Client: Which residue stands out at this site on the target, the large ribosomal subunit protein bL12 C-terminal domain-containing protein from Planctomycetota?

Consultant: A leucine at the start of a helix, just past a glycine in a loop. It offers a hydrophobic foothold on a surface rich in lysines. Every structure and binding outcome here is computed, with nothing measured.

Client: The target sequence is: MRRSPVVRDDSRLERKLDLLLNHLQIGMNEGVNDRIRELMKSGDKLGAIKLYRERTGAGLKEAKDYVEQLSE

The starting design, a 93-residue minibinder, is: SPNEIFRLILIADGKTVRVETDDEDELMDIIRDLLEKNGVDASDTAVLMVALVILDNPNVDRIVTLPDGSRVRVKVVRKGNTKTVTLTILKPQ

The two are predicted to dock like this:
Amino acid sequence: MRRSPVVRDDSRLERKLDLLLNHLQIGMNEGVNDRIRELMKSGDKLGAIKLYRERTGAGLKEAKDYVEQLSE
Amino acid sequence: SPNEIFRLILIADGKTVRVETDDEDELMDIIRDLLEKNGVDASDTAVLMVALVILDNPNVDRIVTLPDGSRVRVKVVRKGNTKTVTLTILKPQ
Repeated sequence: MRRSPVVRDDSRLERKLDLLLNHLQIGMNEGVNDRIRELMKSGDKLGAIKLYRERTGAGLKEAKDYVEQLSE
Repeated sequence: SPNEIFRLILIADGKTVRVETDDEDELMDIIRDLLEKNGVDASDTAVLMVALVILDNPNVDRIVTLPDGSRVRVKVVRKGNTKTVTLTILKPQ
């Protein structure tokens, strides 16, 4: 993440950084889903719900519904 | 409210408290308060263990062993859109 601006052609660099950060966040979300699927497959529904709630701030019912639907 | 109604009967140290909620986050807060006030494990893990038994089961009567080894009896009876839930803090033997 950026600490302070570099005085250059910042608008082009900032757009590229924003696109990369969005791509990394999308990749992190898919990695979280893979981990949730692994936890559900191993029978650790509690761990899957905790992980989802930590990453998204979701309520209990939303998290429970999400992990159940994601695992099938 | 589109959620289920939880009619909670909380039993600890010979005392019984009744409370209702239709909010699952309030349900967790009520469980946490019960555990804290009775000196047992009230971590997020412990609260979720009890809450998930309630949410996943329309009809159950079982003992949940919390991470600190404490035991809570969880009884759930659903009638219509209402779950009547009895939570009993069990004393160590």

How do they meet?

Consultant: That leucine is the target's L60. The binder's first helix brings E24, D25 and M28 to the stretch around it. Its second helix lays L48, M49, L52 and L55 across the target's L46, I49 and L60, with T45 and D56 reaching target lysines at either end.

Client: What happens with E24->W and L55->D in the binder?

Consultant: Predicted binding is reduced, and the mutant has no reliable pose. E24 originally hydrogen-bonds to the backbone of target K61, while L55 rests against target L60 and K64. Losing that bond or putting a charge beside L60 could be responsible. The starting sequence remains the working design.

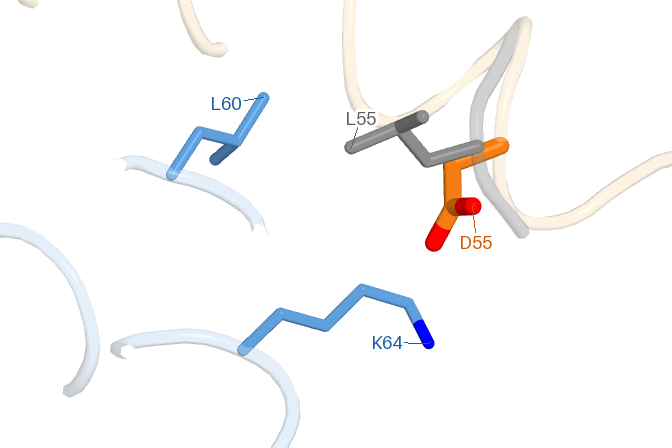
L55->D beside target L60 and K64, with the old side chain gray, the new one orange and target residues blue. Dashes in these pictures mark polar contacts in a single prediction; some don't hold up in repeat predictions, and the text doesn't count them.

Client: How about L48->F with A51->D?

Consultant: This pair is predicted to be strongly deleterious, leaving the binder's placement uncertain. In the working design, L48 lies against target L46 and K50, and A51 just grazes target L60. A bulky ring and a carboxylate may both be hard to accommodate there, so neither is kept.

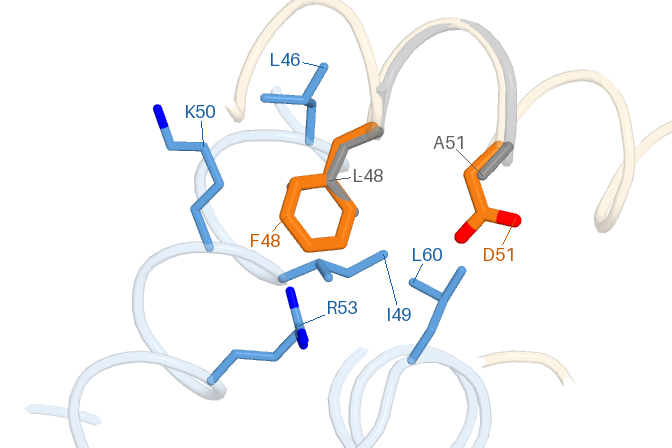
L48->F and A51->D laid onto the earlier pose, with target L46, I49, K50, R53 and L60.

Client: And M28->I together with L52->I?

Consultant: The modelled interface deteriorates, with no convincing docked arrangement. M28 contacts target R53 and L60, and L52 covers target L46 and I49. Isoleucine is also hydrophobic, but it branches close to the backbone and suits a helix less well, which may matter at either position. Both swaps are dropped.

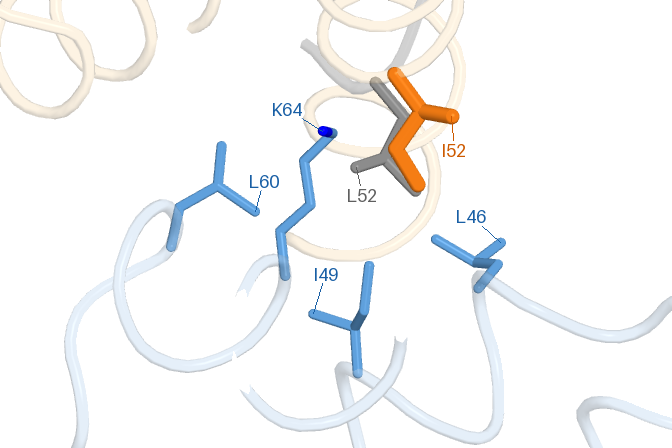
L52->I among target L46, I49, L60 and K64.

Client: What does L55->A with R62->K do?

Consultant: It is predicted to bind more tightly and becomes the working design. A55 keeps the leucine's contact with target L60 but gives up K64. Binder position 62, on the third strand, has no stable target contact with either residue.

Elsewhere, E24 now touches target L60 and hydrogen-bonds to its backbone, and D25 forms a salt bridge with target R53. Meanwhile T45 loses target K50, L52 loses L46 and D56 loses K45. A smaller residue at 55 may let the helices settle differently, though the two swaps cannot be separated.

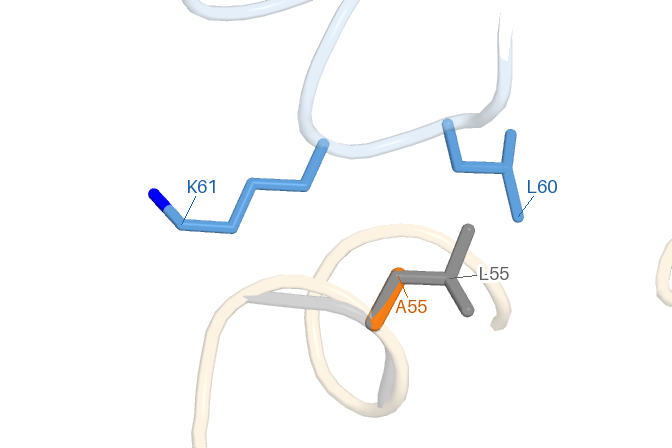
L55->A near target L60 and K61, with the old binder laid onto the new pose.

Client: From there, what about L48->I and D56->N?

Consultant: Predicted binding is sharply reduced, and no dependable pose emerges. L48 currently sits on target L46 and I49, while D56 forms salt bridges with target K61 and K64. Asparagine would ease the repulsion from nearby target D65 but forfeit those bridges, and isoleucine reshapes the hydrophobic contact. Either could hurt, and the working design stays.

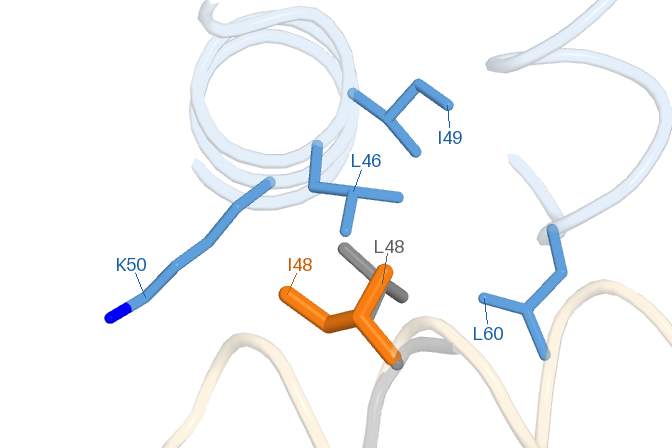
L48->I laid onto the earlier pose, with target L46, I49, K50 and L60.

Client: Suppose the swaps are D25->L and A51->V?

Consultant: They are predicted to impair binding severely, and the mutant cannot be placed with confidence. Leucine cannot supply D25's salt bridge to target R53, and valine adds branched bulk where A51 brushes target L60. The blame could lie with either, and both are discarded.

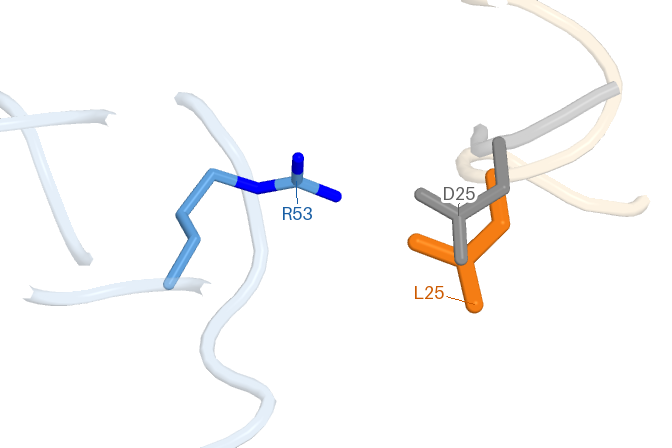
D25->L laid onto the earlier pose, beside target R53.

Client: What does E24->W do alone?

Consultant: It is predicted to be deleterious, so it is not adopted. Tryptophan lies against target L60 and K61, but gives up glutamate's salt bridge to R53, its contact with G59 and its hydrogen bond to the L60 backbone. The second helix also trades contacts: T45 regains target K50, for example, while D44 loses its salt bridge to that lysine. The large ring apparently does not repay what it displaces.

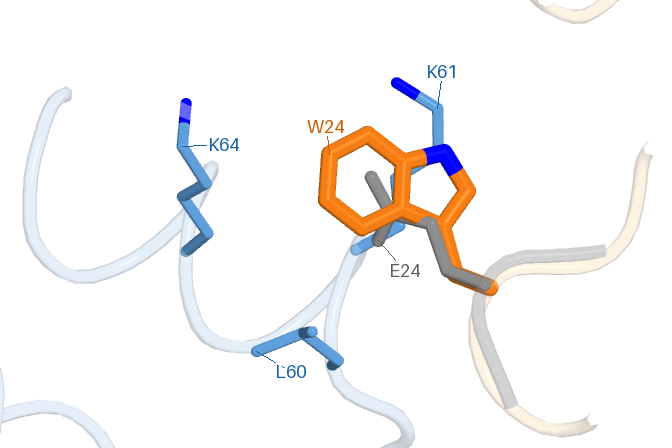
E24->W with target L60, K61 and K64, the old binder laid onto the new pose.

Client: And D56->E?

Consultant: This mutant is predicted to bind more weakly, and its pose is unresolved. Glutamate keeps the charge that pairs with target K61 and K64 but carries it one carbon farther out. That suggests the reach of the acid matters as well as its charge. D56 stays.

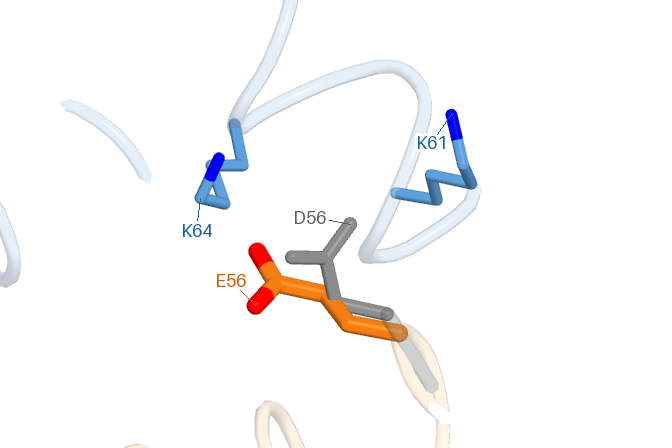
D56->E next to target K61 and K64.

Client: How does A51->S fare?

Consultant: The modelled interface deteriorates badly, and no trustworthy pose remains. Alanine's faint contact with target L60 hardly explains so large an effect. Perhaps the spot tolerates neither added bulk nor polarity, or serine weakens the helix. Either would fit the earlier mutants at 51, and alanine is retained.

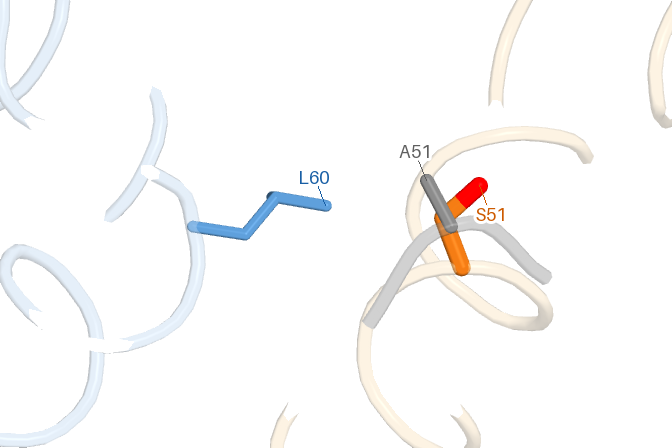
A51->S beside target L60.

Client: What about E24->D?

Consultant: Predicted binding is reduced. Aspartate still touches target L60 and hydrogen-bonds to its backbone, but no longer reaches R53 or G59. The shorter acid seems to lose contacts without offering anything in exchange, so the working design keeps E24.

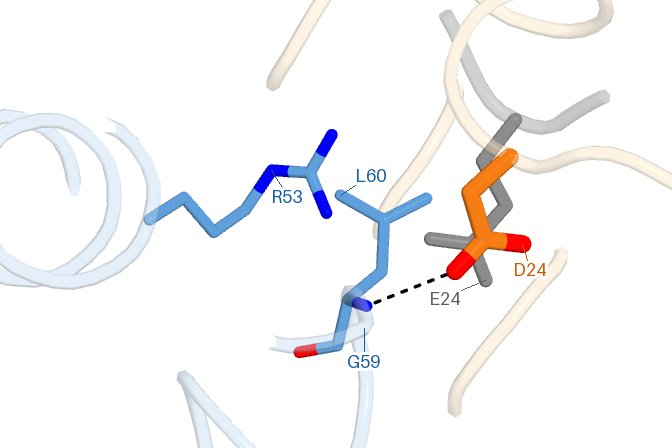
E24->D with target R53, G59 and L60.

Client: And E24->L combined with M28->A?

Consultant: Predicted binding is improved, making this the working design. L24 rests on target L60 and K61, while A28 only skims L60, where methionine sat against it. The binder shifts, and D25 leaves target R53 to contact G59 and L60 and hydrogen-bond to the L60 backbone. D44 loses its bridge to target K50, and L48 its contact with I49.

So D25 takes over the backbone bond that E24 supplied, and the R53 salt bridges appear dispensable in this arrangement. Trimming residue 28 may make room for the shift, but neither swap can be credited alone.

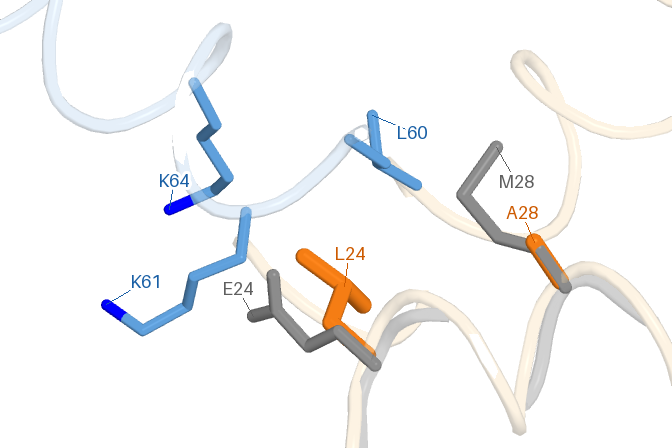
E24->L and M28->A with target L60, K61 and K64, the old binder laid onto the new pose.

Client: What comes of L34->F?

Consultant: It is predicted to be beneficial and is carried forward. Neither residue at this first-helix position has a lasting target contact, so the contacts do not explain the gain. An effect on the binder's own packing is one possibility.

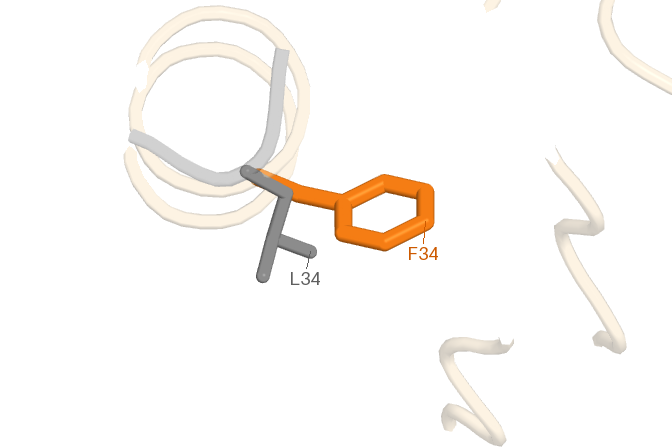
L34->F, with no target residue close enough to draw.

Client: How about R7->K and R18->E?

Consultant: Predicted binding is essentially unchanged. These positions lie on the binder's first and second strands and make no persistent target contact before or after, which may be why even a charge reversal passes unnoticed. The working design keeps both arginines.

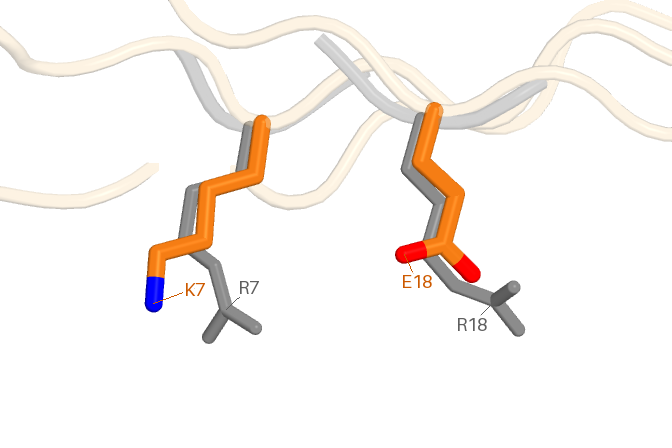
R7->K and R18->E, with no target residue near enough to show.

Client: And T45->H?

Consultant: That swap is predicted to be neutral. Histidine preserves threonine's hydrogen bond to target K50 and adds a contact with target L46. An extra contact at this edge evidently need not improve the prediction, and T45 stays.

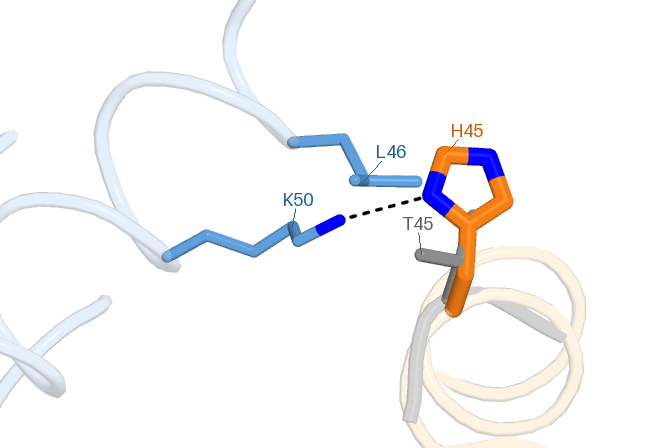
T45->H beside target L46 and K50.

Client: What about R7->K by itself?

Consultant: Predicted binding is about the same. One positive side chain replaces another at a position that does not engage the target, and the swap is not kept.

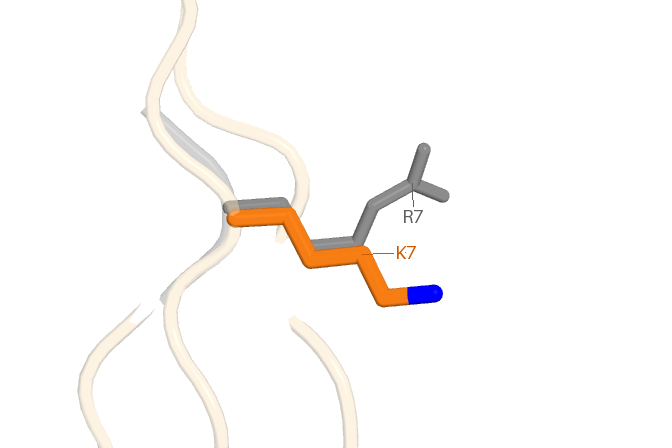
R7->K, with no target residue within drawing range.

Client: And A51->E with D56->N?

Consultant: The pair is predicted to be highly deleterious, with no credible pose. In the working design, D56 bridges target K45 and K64, although it sits near the like-charged E68. Asparagine removes the charge behind those bridges, while glutamate puts a long, charged side chain by target L60. Their shares cannot be separated, and both are dropped.

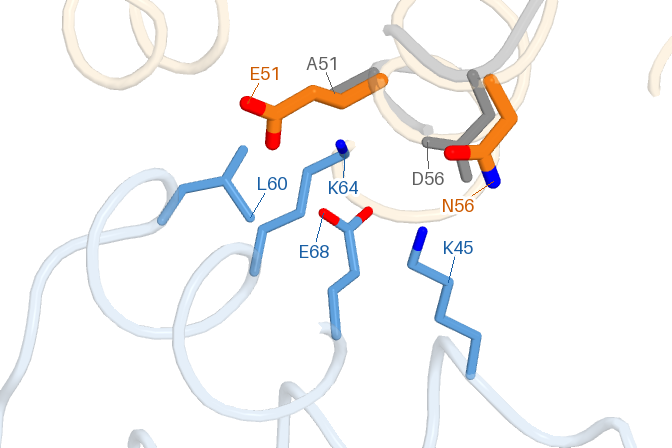
D56->N and A51->E laid onto the earlier pose, with target K45, L60, K64 and E68.

Client: Which design is best overall?

Consultant: The one carrying E24->L, M28->A, L34->F, L55->A and R62->K. It is predicted to bind much more tightly than the start, with a confidently modelled interface.

Its sequence is: SPNEIFRLILIADGKTVRVETDDLDELADIIRDFLEKNGVDASDTAVLMVALVIADNPNVDKIVTLPDGSRVRVKVVRKGNTKTVTLTILKPQ

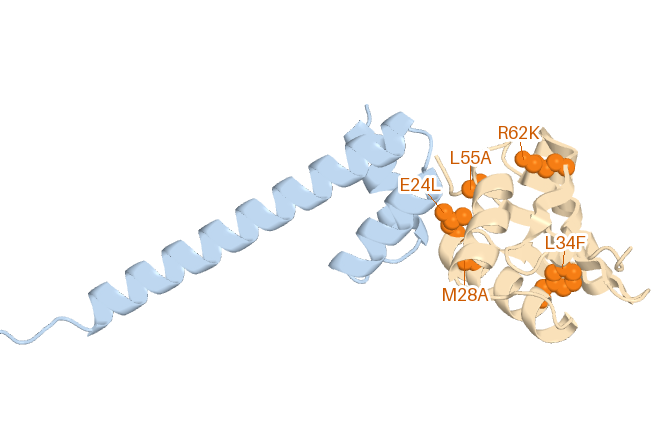
The final complex, with the target pale blue, the binder pale orange and the side chains that differ from the start as orange spheres.

Client: So what does this target want from a binder?

Consultant: The predictions favor a hydrophobic center with well-placed polar groups around it. Binder L48, M49 and L52 together cover target L46 and I49, with L48 also reaching L60. On the first helix, L24 lies on target L60 and K61, while D25 hydrogen-bonds to their backbone. At the ends of the second helix, the short acid D56 pairs with target K45 and K64, and threonine or histidine at 45 hydrogen-bonds to target K50.

They also favor alanine at binder position 51. Alanines at 28 and 55 belong to the best design too, although each arrives with another swap, and F34 helps for reasons the contacts do not reveal.

The clearest things to avoid are serine at 51, glutamate at 56, and tryptophan or aspartate at 24. Larger residues at 51, neutralizing D25 or D56, and reshaping L48 or L52 also accompany weaker predicted binding, but only in paired swaps, so those warnings are less certain.